# Mutations at the interface between a minibinder and the IRS2 PTB domain

Target, the IRS-type PTB domain of human insulin receptor substrate 2: YREVWQVNLKPKGLGQSKNLTGVYRLCLSARTIGFVKLNCEQPSVTLQLMNIRRCGHSDSFFFIEVGRSAVTGPGELWMQADDSVVAQNIHETILEAMKALKELF

Starting minibinder, 77 residues: QGEFVFSGSISPYQRRYGRRALRLFRRYKALGADREAAQEAFMDFLRRLMYSKTEEEAKKAYEDFEKRLREIYKAQQ

A model of the two together, with the target as the first chain:
Amino acid sequence: YREVWQVNLKPKGLGQSKNLTGVYRLCLSARTIGFVKLNCEQPSVTLQLMNIRRCGHSDSFFFIEVGRSAVTGPGELWMQADDSVVAQNIHETILEAMKALKELF
Amino acid sequence: QGEFVFSGSISPYQRRYGRRALRLFRRYKALGADREAAQEAFMDFLRRLMYSKTEEEAKKAYEDFEKRLREIYKAQQ
């Protein structure tokens, strides 16, 4: 992975409908983000960066909205980082990865 | 710190109410409102704002958020 963060997935949107709640490692690779439970080796879900429609942060919260091609189907994941600095870092790093992916393809 | 920052398409009214809500949220945190309750209220507001289709919907989301923050703060007086 390029980057790994600890996030708390909230029971909103896809977190509720797909039972993706609680503390996860958000793992960034060149083309994907994976959500891995702290006591697991395999991701509970892996999302393609190309399927992200919108993302954003405010205060300690970060969210990702994905389109119909996502493995989860369309919707959003809401998560809380340790603080606003971490939430901003997650957002900016994912944006940089999305831009880098566009420039390769 | 942290500004209200979205990537992707958002309307001017979503941006305005998002920034306004962040300021309000910070004010109530500074006043000592219950952190977990205020954070939950703010997250619920952000979700409503993201899916608002009109300025009136965004305004309603903000008004409900403001009321919820007042209730949270009043309950701990």

The site centred on target strands bearing the aromatic residues F61, F63 and W78, bordered by the charged K10, K12, R54, E65 and E76. The binder's second helix covered this patch, its first helix reached target D59, and its N-terminal loop formed backbone hydrogen bonds with target C55 and H57. All structures and outcomes reported here are computed predictions, unverified by experiment.

Each candidate was made from, and compared with, the best design so far, called the template. Mutations always refer to the binder.

## The helices and the N-terminal loop

The first candidate combined G18->A and Q39->E. G18 had no lasting target contact, while Q39 lay against target F61 and hydrogen-bonded to Q80. Predicted binding was on par with that of the template, which was retained. A18 made no steady contact, and E39 kept both partners. The pose shifted, with binder G2 and E3 replacing V5 along the backbone of target H57.

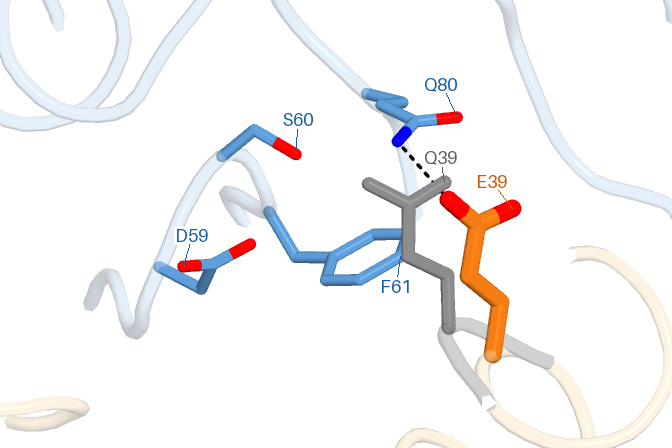
Q39->E near target D59, F61 and Q80, with the old side chain in gray, the new in orange and target residues in blue. In every panel, a dashed line is a polar contact in that particular model; a bond that most other predictions lack is treated as absent in the text.

I10->F replaced a loop residue that only grazed target R54. With this mutation, the binder was expected to bind less tightly, and it was discarded. The new ring rested on target R54 and F63, added contacts that did not explain the loss.

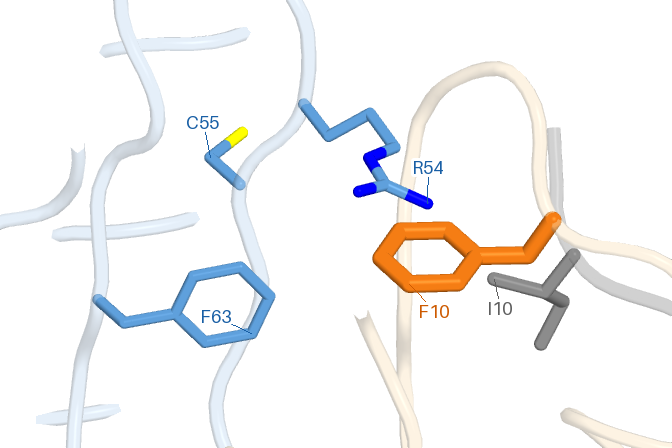
I10->F near target R54, C55 and F63.

S9->P and R47->V were introduced together. S9 had brushed target R54, and R47 had formed a salt bridge with target E76 while leaning on W78. The predicted effect was probably negative, so the template stood. P9 engaged target R54, and V47 touched target K12 and W78 but lost the salt bridge. Either mutation could have been responsible.

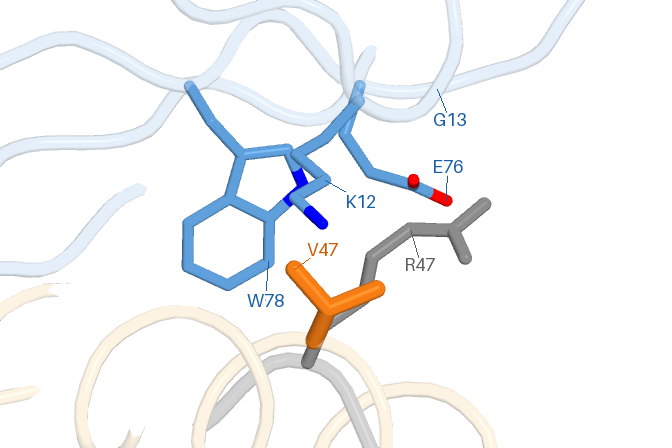
R47->V near target K12, E76 and W78.

## The aromatic patch and its border

M43->L altered a residue nestled among target K10, K12, F61 and W78. Against the template, this candidate was predicted to bind better, and it became the new template. Leucine kept the same partners, so the contacts alone gave no explanation. Being less flexible than methionine, it may have lost less freedom on burial.

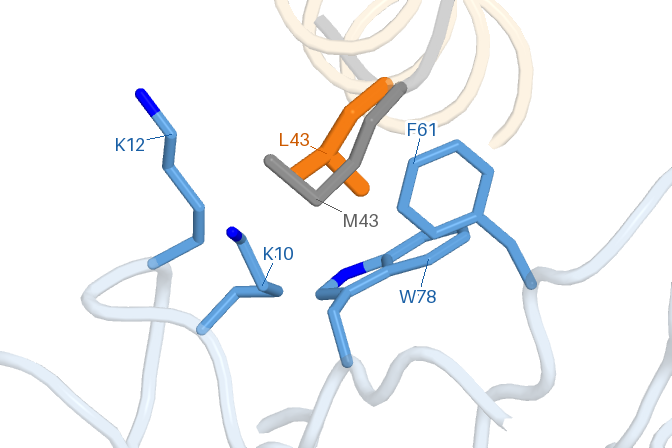
M43->L among target K10, K12, F61 and W78.

F6->M and F42->H replaced two phenylalanines, the first lying on target F63 and the second on target S58 and F61. Modelled binding was probably weaker than the template's, and neither was kept. M6 still reached F63, whereas H42 hydrogen-bonded to S58 and left F61. Polar links to target Q80 and K12 also disappeared. Poorer coverage of the aromatic patch was a plausible cause, though the mutations were not separated.

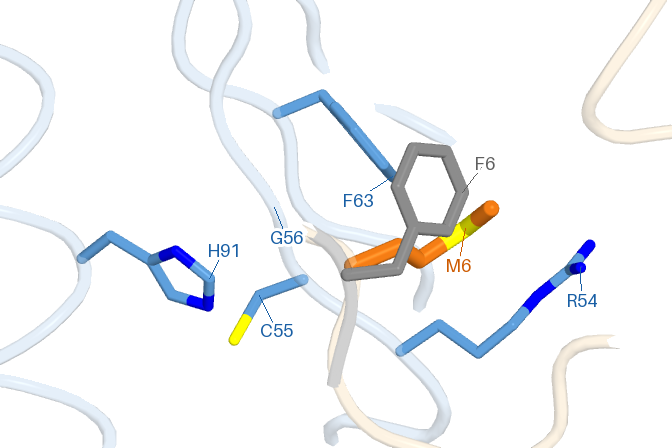
F6->M near target R54, F63 and H91.

E40->N removed the charge from a residue salt-bridged to target K12. The binder was expected to bind about as tightly, leaving the template unchanged. N40 hydrogen-bonded to the same lysine, suggesting that a neutral polar group could serve here.

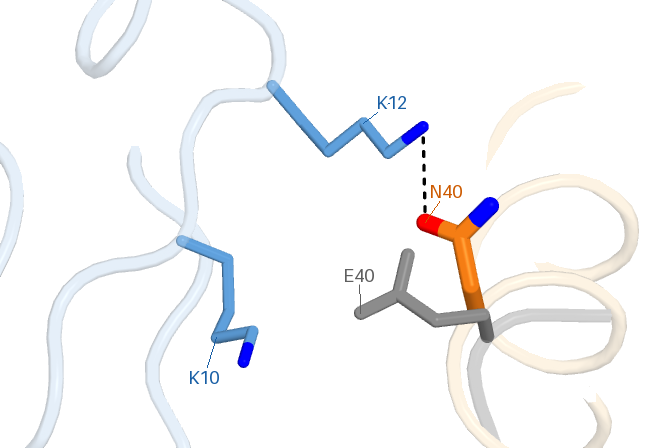
E40->N near target K10 and K12.

F42->H was next paired with Y51->R. F42 had contacted target S58 and F61, and Y51 had touched and hydrogen-bonded to target E76. The computed effect was roughly neutral, and the pair was not adopted. R51 formed a salt bridge with E76, while H42 only skimmed the target. Opposing effects could have cancelled, or both could have been small.

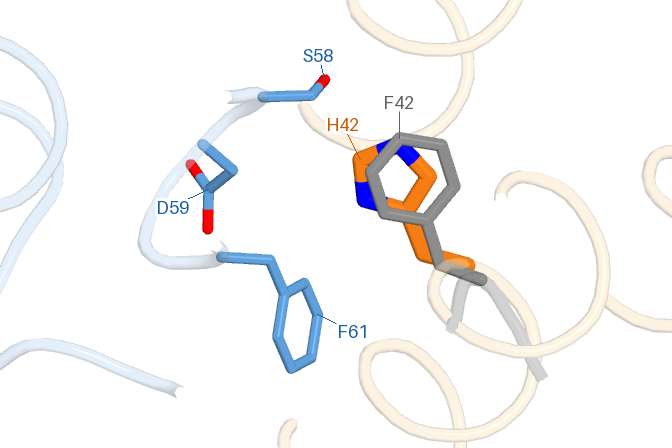
F42->H near target S58, D59 and F61.

Another candidate combined R47->V with M50->Y. In the template, R47 lay against target K12 and W78 and paired with E76, while M50 covered target R54, F63 and W78. The comparison predicted better binding, and both mutations joined L43 in the template. V47 preserved the packing without the salt bridge. Y50 kept methionine's partners, reached target E76 and hydrogen-bonded to target R54 and E65. Both residues seemed suited to an aromatic surface with a charged rim, but neither could be credited alone.

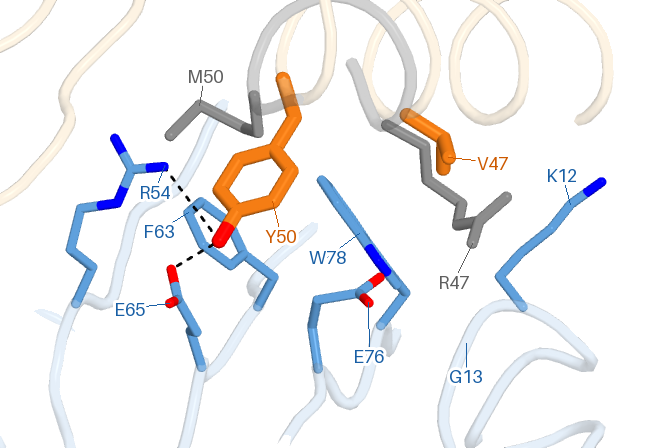
M50->Y and R47->V near target K12, R54, F63, E65, E76 and W78.

Y51->I replaced the tyrosine that rested on and hydrogen-bonded to target E76. Predicted binding was stronger than that of the template, and I51 was carried forward. Isoleucine made no persistent target contact, while neighbouring Y50 settled against target E65 and lost its hydrogen bond to R54. These contacts did not clearly explain the gain, but the bond to E76 appeared dispensable.

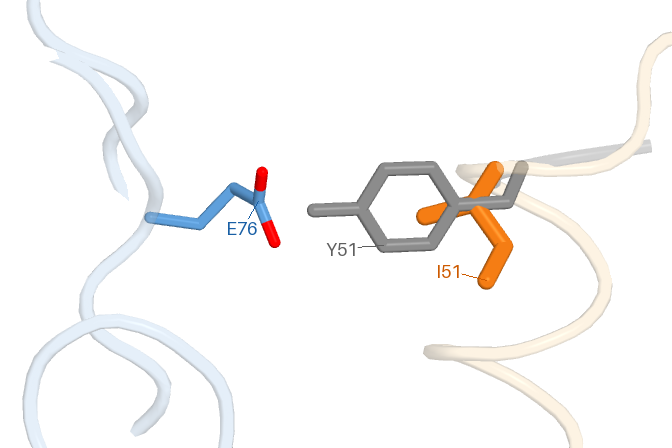
Y51->I near target E76.

## The target's strands and flanking loops

S9->P was then made alone, at a residue whose backbone now hydrogen-bonded to target R54. The binder was expected to bind slightly less tightly, so serine stayed. Proline lost that bond and scarcely reached R54. Because it had made the bond in the earlier double mutant, any cost of its rigid backbone may have depended on context.

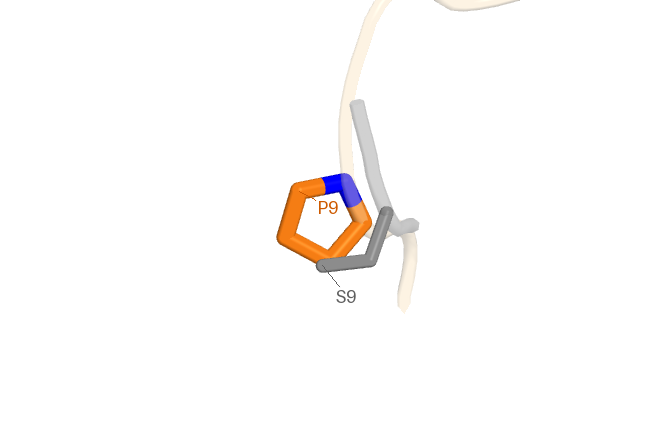
S9->P in the binder, with no target residue near enough to be drawn.

Y50->M reverted a residue that spanned target R54, F63, E65, E76 and W78 and hydrogen-bonded to E65. The predicted effect was about neutral, and Y50 remained. Methionine lay on target W78 and bonded to R54 through its backbone. Tyrosine's extra contacts thus seemed to add little, hinting that V47 had contributed to their joint gain, although R47->V was never tested alone.

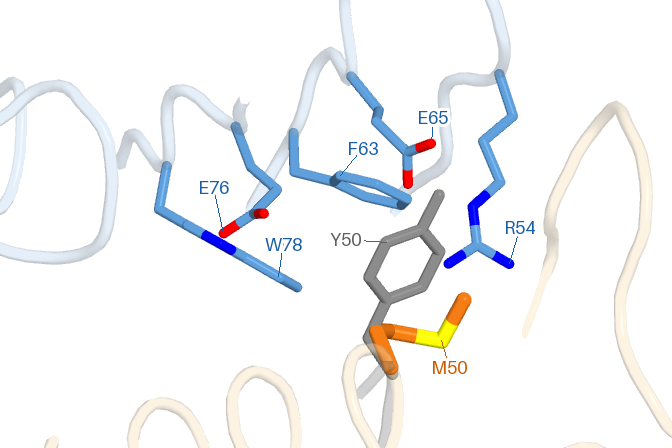
Y50->M near target R54, F63, E65, E76 and W78.

F4->Q changed a loop residue in only marginal contact with target H57 and S58. Relative to the template, computed binding was worse, and F4 was retained. Q4 made a backbone hydrogen bond to H57, but binder V5 lost its packing against target H57 and H91. Phenylalanine may therefore have helped to position the loop.

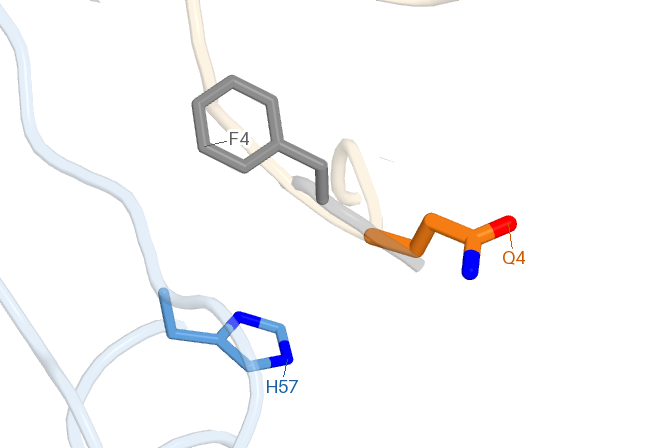
F4->Q near target H57, with the old binder overlaid on the new pose.

Q39->E and Y50->M were then combined. Q39 had contacted target F61 and Q80, and Y50 had covered target F63, W78 and their charged neighbours. Predicted binding was comparable to the template's, and nothing was carried forward. E39 kept its partners despite approaching the like-charged target D59, and M50 still covered F63 and W78. Preserved aromatic packing may explain this tolerance.

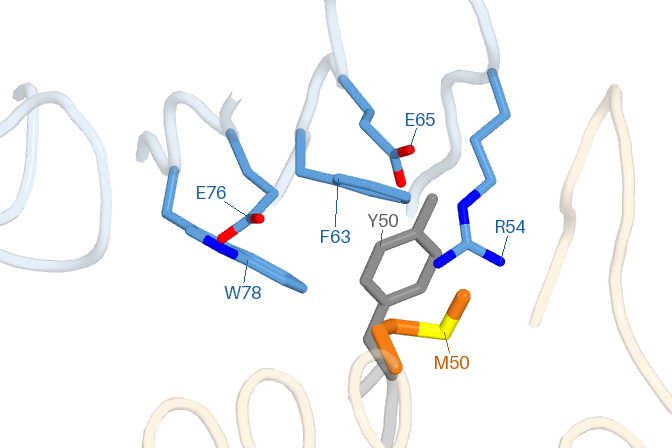
Y50->M in the double mutant, near target R54, F63, E65 and W78.

L22->D and E40->W changed one residue in each helix. L22 had lightly touched target S58 and D59, and E40 now formed a salt bridge with target K10. With both mutations, the binder was expected to bind less tightly, and the template was kept. D22 remained at the margin, while W40 lay on target K10 and P11. Repulsion from D59 or poor accommodation of a bulky ring at this polar edge could have contributed. Loss of charge at position 40 seemed an insufficient reason, since asparagine had been tolerated.

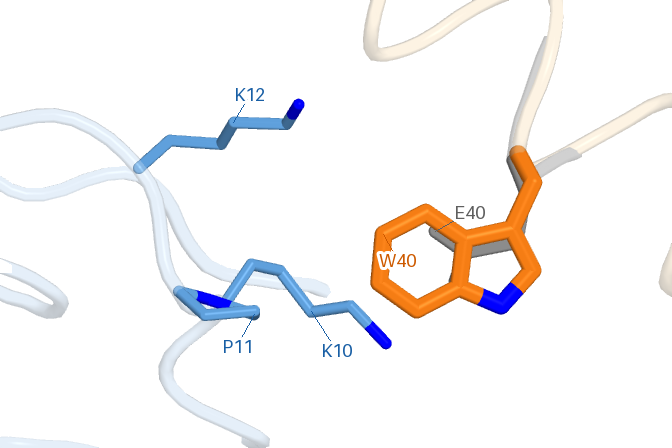
E40->W near target K10, P11 and K12.

## The whole interface

The best design carried M43->L, R47->V, M50->Y and Y51->I. It was predicted to bind far better than the starting design, and its interface was modelled with confidence.

Final sequence: QGEFVFSGSISPYQRRYGRRALRLFRRYKALGADREAAQEAFLDFLVRLYISKTEEEAKKAYEDFEKRLREIYKAQQ

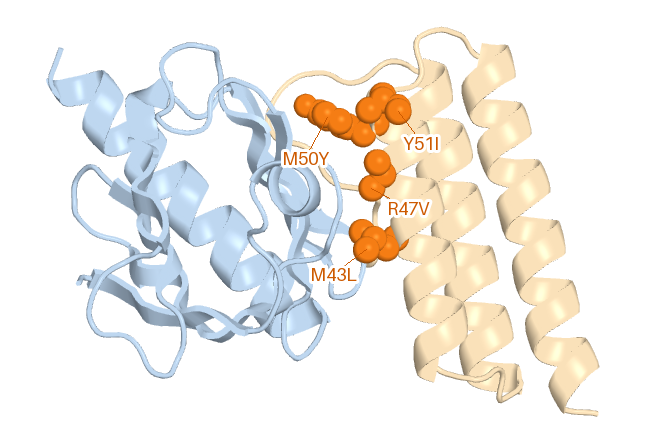
The final complex, with the target in pale blue, the binder in pale orange and side chains that differ from the start as orange spheres.

The predictions favored a hydrophobic helix face over target F61, F63 and W78, built from binder F42, L43, L46, V47 and either tyrosine or methionine at position 50. Leucine was preferred to methionine at 43, and isoleucine to tyrosine at 51, with no apparent need for a polar bond to target E76. Around this core, binder K29 paired with target D59, and binder E40 and D44 with target K10 and K12. Position 40 also accepted asparagine, and position 39 reached target Q80 as glutamine or glutamate.

The favored loop held the backbones of V5 and S7 against target H57 and C55, placed F6 on target F63 and retained F4. The predictions argued against glutamine at 4, phenylalanine at 10 and, mildly, proline at 9. They also disfavored D22 combined with W40 and, less certainly, M6 combined with H42.